# A nanobody against a Pseudomonas CBM6 protein

The starting design is a nanobody that lies across several strands and neighbouring loops of its target, a CBM6 domain-containing protein from Pseudomonas. All structures and outcomes described here come from model predictions, and none has been measured in an experiment.

Target sequence: MSQPSSTANLLLNGDFTEEGQHWTPNSPEKARYEDGYCVLQAPGLITQDVTIASEGKFRFSVKMKTERGSACTAQVLLHPSWEMRRLDIGGGTPWSAHFVDFNVPAGTNKVSIKLEANDGPFDTYGSYFDDVKLEQR

Starting nanobody: EVQLQASGGGLVQPGGSLRLSCAASGIISDDYNGSWYRQAPGKQREVVATIIVSGIILYQDSVEGRFTISRDMAKNTVYLQMNSLKPEDTAVYFCNAKDTFYGQPKYWGQGTQVTVSS

Residues are numbered sequentially along each chain, not by an antibody scheme. The binder's CDR2 covers the target's Ala71, Asp88 and adjoining residues, while CDR1 reaches the target's Arg86 and Asn118. CDR3 lies over the strands carrying Gln75, Lys114 and Glu116, and the framework meets the loops holding Arg68 and Pro121.

Each design below is compared with the parent, the best design up to that point.

## CDR2 and its neighbours

What happens when the binder takes four swaps together: Thr50 to His and Ser54 to Arg in CDR2, with Lys98 to Ile and Thr100 to Trp in CDR3?

Result: The combination is predicted to be strongly deleterious, and no reliable pose emerges. In the parent, Lys98 forms a salt bridge with the target's Glu116, which isoleucine cannot do. Tryptophan also adds bulk where the backbone of Thr100 hydrogen-bonds to the target's Lys114. Either could matter, as could the CDR2 swaps.

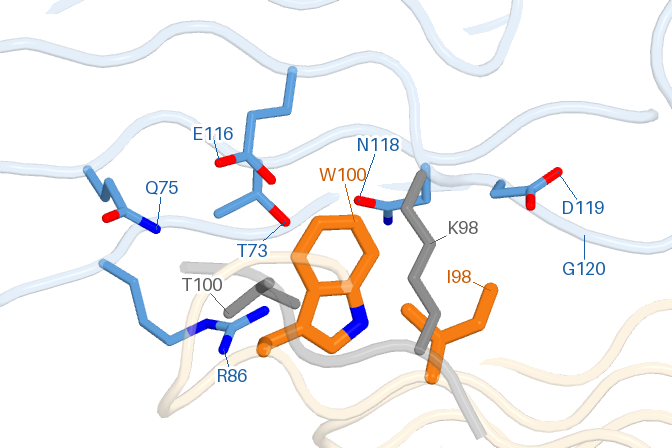
Thr100 to Trp and Lys98 to Ile near the target's Gln75, Arg86 and Glu116, with old side chains gray, new ones orange and target residues blue. Only one of the repeated predictions is pictured each time, with dashes for its possible hydrogen bonds; a bond that most other predictions lack is treated as absent in the text.

How does the binder fare with Asp31 to Tyr in CDR1, Ser54 to Asp and Leu58 to Arg in CDR2, and Tyr102 to Val in CDR3?

Result: These swaps are expected to hurt badly, leaving the binding mode uncertain. The parent's Ser54 rests against the target's Asp88, where another carboxylate might be repelled. Leu58 lies on an uncharged patch formed by the target's Gly69, Ser70, Ala71 and Pro121, which may suit arginine poorly. The design cannot separate these causes.

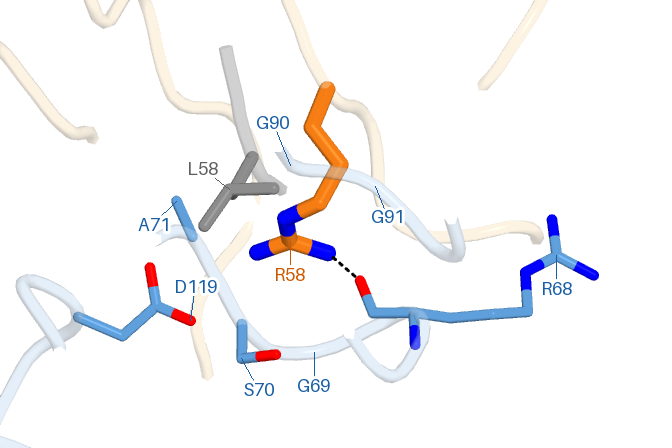
Leu58 to Arg beside the target's Gly69, Ser70 and Ala71.

What does Ile52 to Ala, alone in CDR2, do?

Result: It is predicted to be highly deleterious. Ile52 sits against the target's Ala71, Asp88 and Asn118, and with alanine the model cannot place the binder with confidence. A lone methyl group probably leaves too much of that space empty.

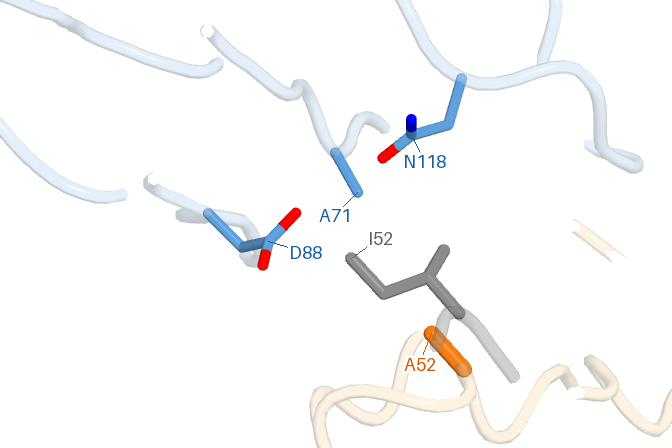
Ile52 to Ala among the target's Ala71, Asp88 and Asn118.

And next door in CDR2, Val53 to Tyr?

Result: The predicted effect is neutral, so the parent stays. Valine leans on the target's Arg86. Tyrosine keeps that contact and adds packing and a hydrogen bond with the target's Asp88. There seems to be room for a ring, but extra contacts do not guarantee a gain.

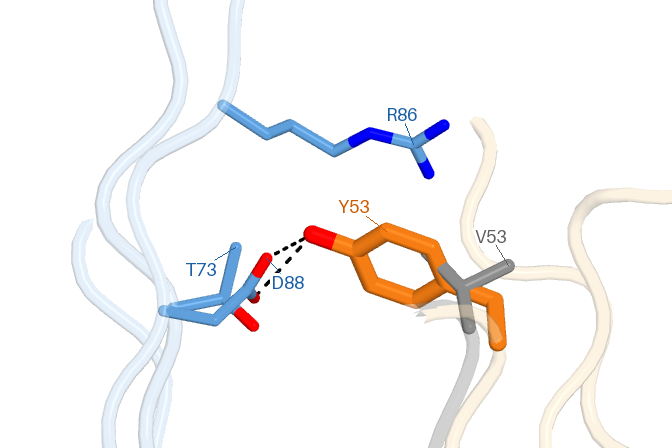
Val53 to Tyr near the target's Arg86 and Asp88.

How does Leu58 to His in CDR2 turn out?

Result: The swap is expected to hurt severely, and no dependable pose remains. Leucine covers the target's Gly69 to Ala71 stretch and Pro121. A flat, polar imidazole probably fits this patch less well than a branched hydrocarbon.

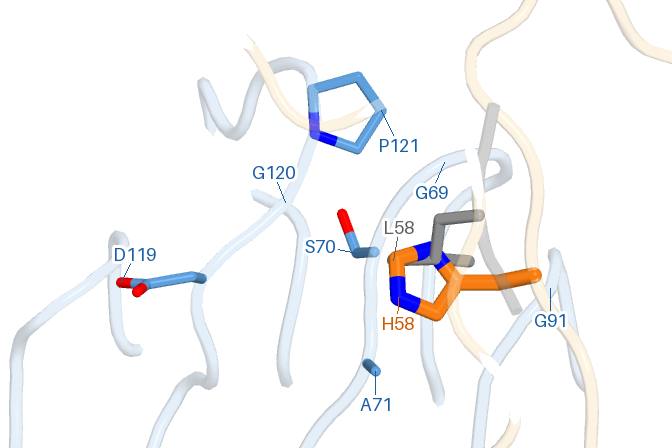
Leu58 to His by the target's Gly69, Ser70, Ala71 and Pro121.

What about Tyr59 to His, at the end of CDR2?

Result: This one is predicted to be neutral and is not kept. Tyrosine only grazes the target's Pro121, and histidine only grazes Pro121 and Phe122. The salt bridge from the binder's Glu64 to the target's Arg68 also disappears, suggesting that it contributes little.

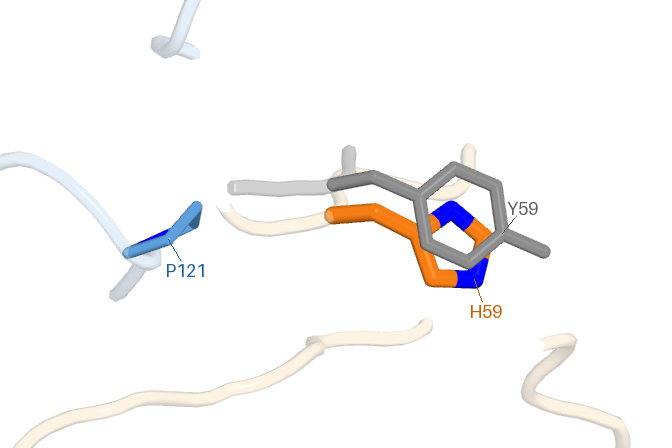
Tyr59 to His next to the target's Pro121.

What follows from Ser35 to Asp in CDR1, Ser54 to Arg and Ile56 to Val in CDR2, and Gln104 to Asn in CDR3?

Result: Together they are predicted to be very deleterious, with no trustworthy pose. Ser35 brushes the target's Asp119, so aspartate could bring like charges together. Valine shortens a side chain that rests on the target's Asp88, Ile89 and Gly90. Both designs carrying Arg54 have fared poorly, but neither isolates it.

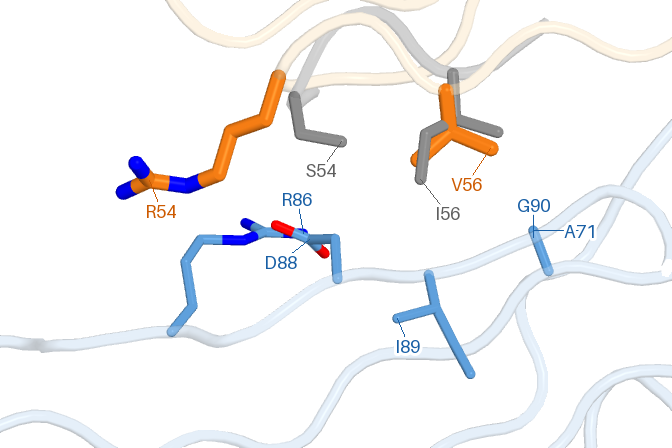
Ile56 to Val and Ser54 to Arg near the target's Arg86, Asp88, Ile89 and Gly90.

## Around the target's Asp119 and Ile89

What does Lys106 to Arg in CDR3 change?

Result: It is expected to help, and this design becomes the parent. Lysine has no lasting contact with the target, whereas arginine forms a salt bridge with the target's Asp119. The charge is the same, so the longer reach and broader bonding surface of arginine are the likely reason. The binder's Phe101 also picks up the target's Trp82.

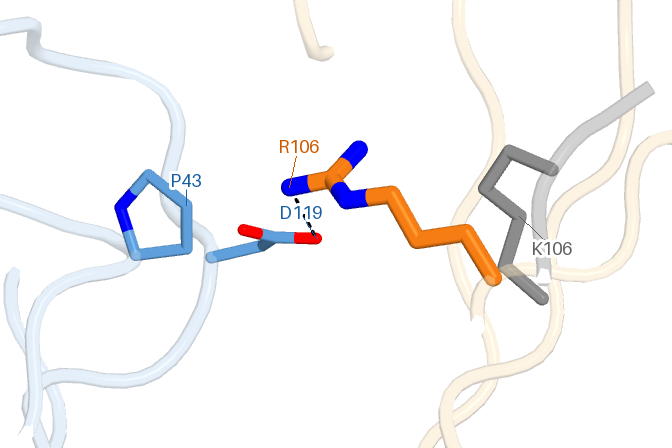
Lys106 to Arg near the target's Pro43 and Asp119.

Back in CDR2, what comes of Ile56 to Leu?

Result: The prediction is strongly deleterious. Isoleucine fits against the target's Asp88, Ile89 and Gly90, but its isomer yields no convincing pose. Size and hydrophobicity barely change, so the position of the branch appears to matter.

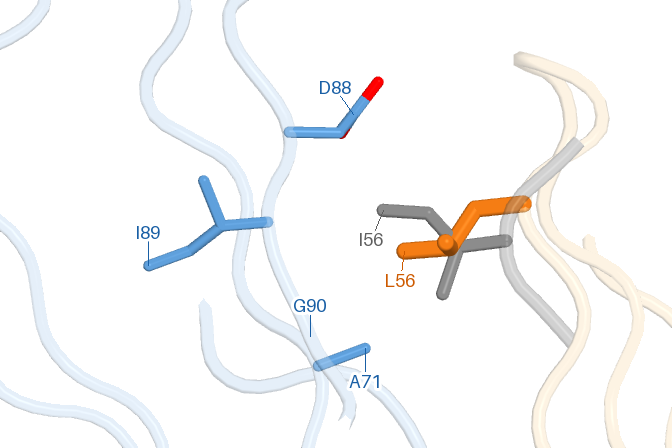
Ile56 to Leu beside the target's Asp88, Ile89 and Gly90.

What is the effect of Ser35 to Gly in CDR1?

Result: It is expected neither to help nor to hurt, and serine stays. Glycine gives up only a faint touch on the target's Asp119, which apparently adds little.

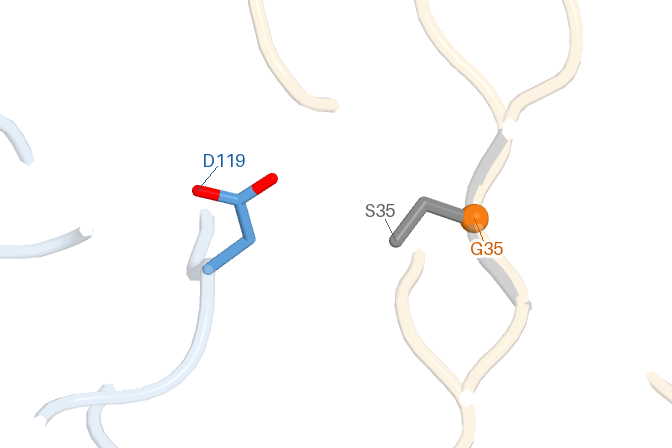
Ser35 to Gly near the target's Asp119.

How do Asp31 to Asn in CDR1 and Gln104 to Asn in CDR3 work as a pair?

Result: The pair is predicted to be beneficial, and both swaps carry forward. Gln104 has no steady partner, while the shorter Asn104 hydrogen-bonds to the target's Lys114 and Glu116. An amide can both accept and donate, which suits these oppositely charged neighbours. Position 31 trades its salt bridge with the target's Arg86 for light contact with Met84 and Arg86. The new bonds are a plausible source of the gain, though neither swap is tested alone.

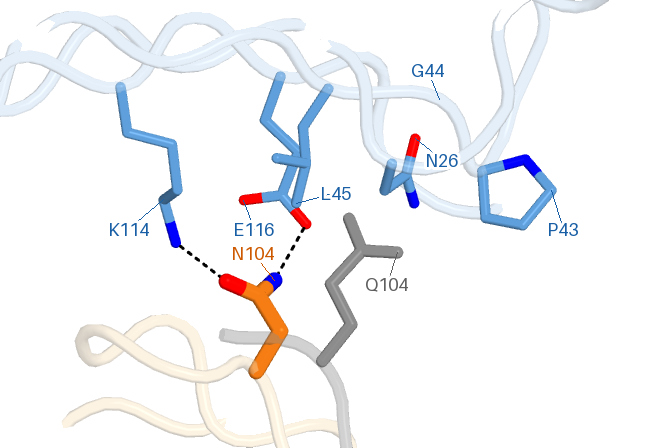
Gln104 to Asn near the target's Leu45, Lys114 and Glu116.

What if Ile56 to Ser is made in CDR2?

Result: A large deleterious effect is predicted, and the pose becomes uncertain. Small, polar serine probably cannot cover the target's Asp88 to Gly90 as isoleucine does. Together with the leucine result, this suggests a need for both nonpolar bulk and a particular shape.

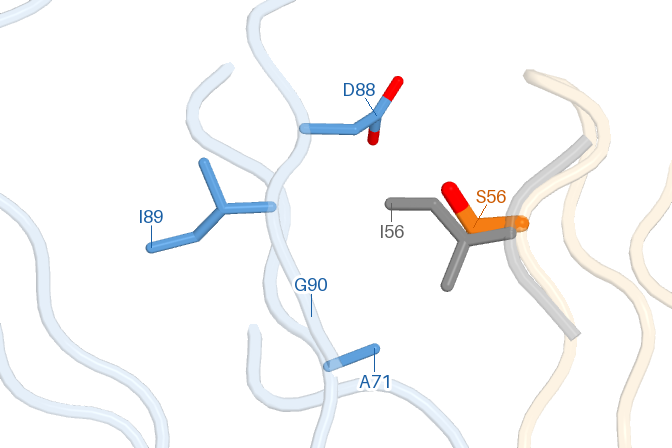
Ile56 to Ser beside the target's Asp88, Ile89 and Gly90.

Where does Ile56 to Tyr in CDR2 lead when joined by Thr100 to Gln and Arg106 to Tyr in CDR3?

Result: The trio is expected to hurt greatly. Tyr56 leaves the target's Asp88 and Ile89 for Ala71, Gly90 and Gly91, bonding to the backbone of Gly91. Gln100 bonds to the target's Glu116 but gives up threonine's links to Gln75, Arg86 and Lys114. Tyr106 packs against the target's Pro43 and Asp119, with a hydrogen bond replacing the salt bridge. The binder's Asn104 also loses the target's Lys114, while Tyr102 gains the target's His79. The new contacts seem not to repay the losses, but no single swap can be blamed.

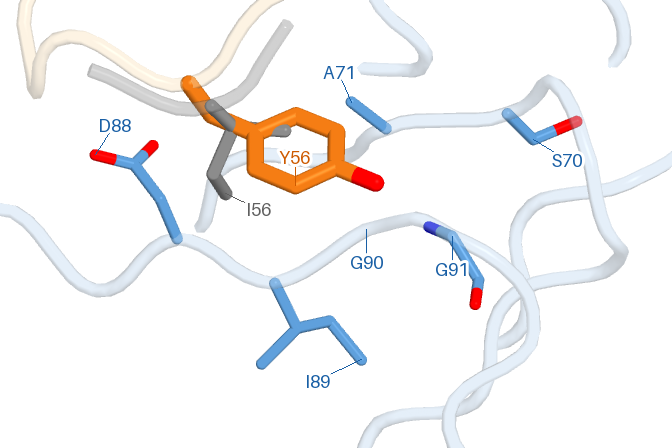
Ile56 to Tyr among the target's Ala71, Asp88, Gly90 and Gly91.

## The loops around the target's Arg86

What is the outcome of Tyr32 to Ile and Asn33 to Asp in CDR1, Leu58 to Ile in CDR2, and Phe101 to Tyr in CDR3?

Result: This set is expected to help, and it gives the new parent. Asn33 bonds to the target's Asn118, whereas Asp33 forms a salt bridge with Arg86, giving that residue an acidic partner again. Ile58 covers the same patch as leucine, consistent with a preference for aliphatic side chains there. Tyr101 shifts from the target's Leu77 and Trp82 to Met84, and position 32 stays out of contact. Elsewhere in the binder, Ser54 gains a hydrogen bond to the target's Asp88, while Ile52 loses Ala71 and Ile56 loses Gly90. The salt bridge is an appealing explanation, but the credit cannot be divided.

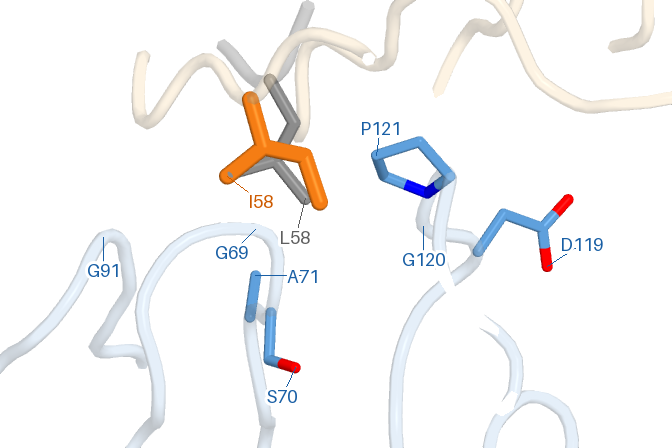
Leu58 to Ile against the target's Gly69, Ser70, Ala71 and Pro121.

What do Ile28 to Thr and Gly34 to Met in CDR1 do alongside Thr100 to Ala in CDR3?

Result: They are predicted to be beneficial, and all three enter the parent. Positions 28 and 34 have no steady target contact before or after. Ala100 drops threonine's hydrogen bond to the target's Arg86 but retains the backbone bonds to Gln75 and Lys114. The binder's Asp61 gains packing and a hydrogen bond with the target's Tyr125, and Lys98 loses a salt bridge it has been making with the target's Asp119. These contacts do not clearly explain the gain, which might partly reflect how the loops fold.

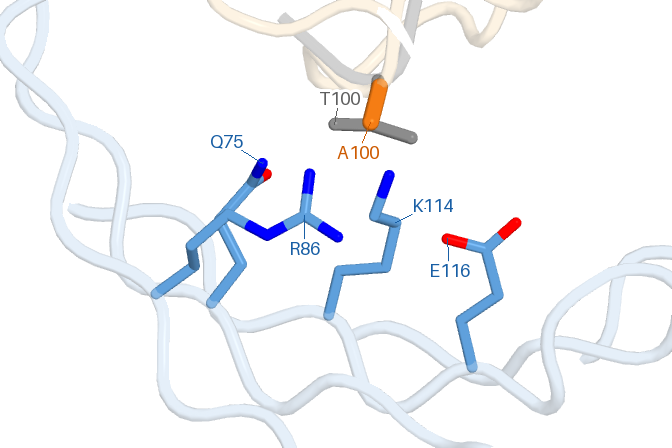
Thr100 to Ala near the target's Gln75, Arg86 and Lys114.

How does the binder respond to Ile52 to Glu in CDR2 with Tyr102 to Ser in CDR3?

Result: The pair is expected to hurt a great deal, and the model settles on no firm pose. Glutamate would put a negative charge where isoleucine packs against the target's Asp88 and Asn118. Serine removes a ring that now rests on the target's Thr47, Leu77 and Ser112. Either change might be enough.

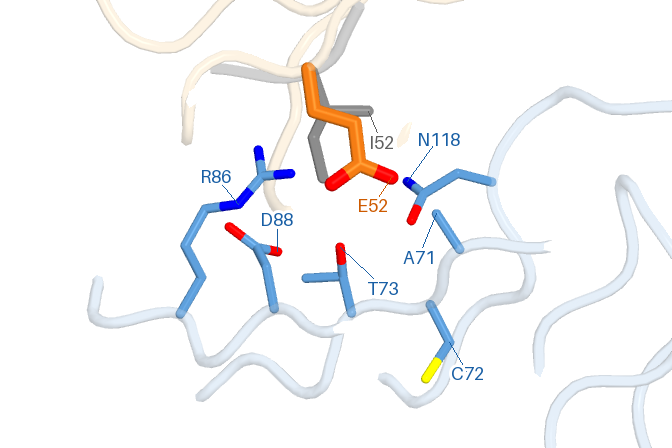
Ile52 to Glu, laid onto the parent's pose, near the target's Arg86, Asp88 and Asn118.

What about Ile52 to Val by itself?

Result: It is predicted to be deleterious, though less so than alanine. Valine touches the same target residues as isoleucine, Asp88 and Asn118, so the contacts alone do not explain the drop. Being one carbon shorter, it may fill the space less snugly.

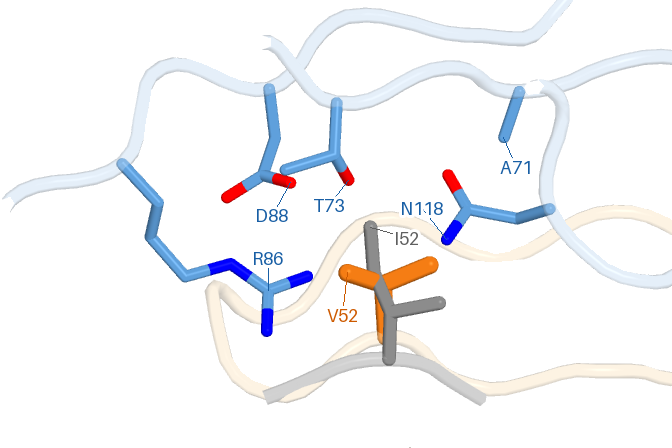
Ile52 to Val near the target's Asp88 and Asn118.

What happens with Tyr101 to Gly in CDR3?

Result: The swap is predicted to be neutral, and tyrosine is retained. The ring lies on the target's Leu77, Trp82 and Met84, while glycine merely skims Lys114. The binder's Asn31 and Asn104 lose hydrogen bonds to the target's Arg86 and Glu116 respectively, and Ile56 regains the target's Gly90. The contacts do not show why these losses cost so little, but the ring appears dispensable.

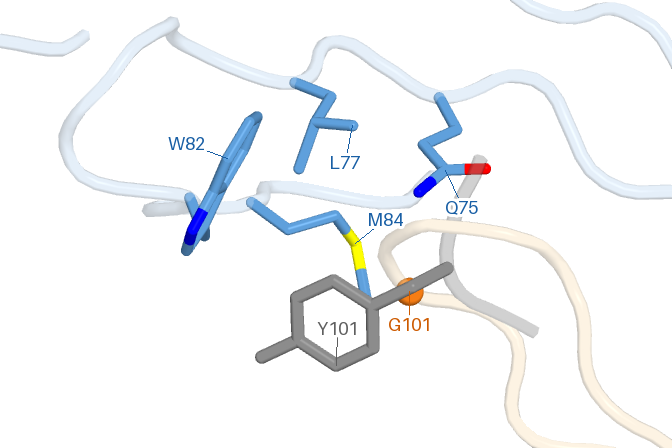
Tyr101 to Gly beside the target's Leu77, Trp82 and Met84.

## The whole interface

The best design is the parent formed by adding Thr28, Met34 and Ala100. It also carries Asn31, Ile32, Asp33, Ile58, Tyr101, Asn104 and Arg106. It is predicted to be far better than the start, with a confidently modelled interface.

Final nanobody: EVQLQASGGGLVQPGGSLRLSCAASGITSDNIDMSWYRQAPGKQREVVATIIVSGIIIYQDSVEGRFTISRDMAKNTVYLQMNSLKPEDTAVYFCNAKDAYYGNPRYWGQGTQVTVSS

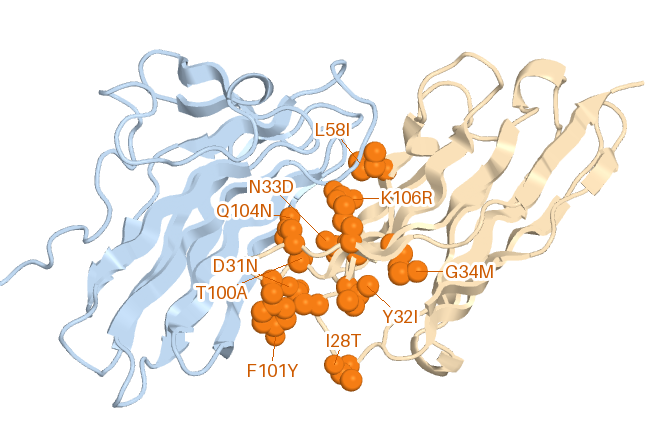
The final complex, with the target pale blue, the binder pale orange and side chains that differ from the start as orange spheres.

The predictions favor closely fitting aliphatic side chains in CDR2: isoleucine at 52 against the target's Asp88 and Asn118, isoleucine at 56 against Asp88 and Ile89, and isoleucine or leucine at 58 over Gly69 to Ala71. They disfavor shrinking 52, reshaping 56 or putting histidine at 58.

Around that core, they favor polar groups matched to the target's charges. The clearest case is the binder's Arg106 with the target's Asp119. With support only from combined swaps, the binder's Asp33 suits the target's Arg86, Asn104 suits Lys114 and Glu116, and a small residue at 100 keeps the backbone bonds to Gln75 and Lys114. The binder's Lys98 pairs with the target's Glu116 in both the starting and final designs.

Binder positions 35, 53, 59 and 101 each tolerate the single swap tried. Charges at 52, 54 or 58 and bulk at 100 appear only in combinations predicted to hurt, so they are best avoided, although their individual costs are unknown.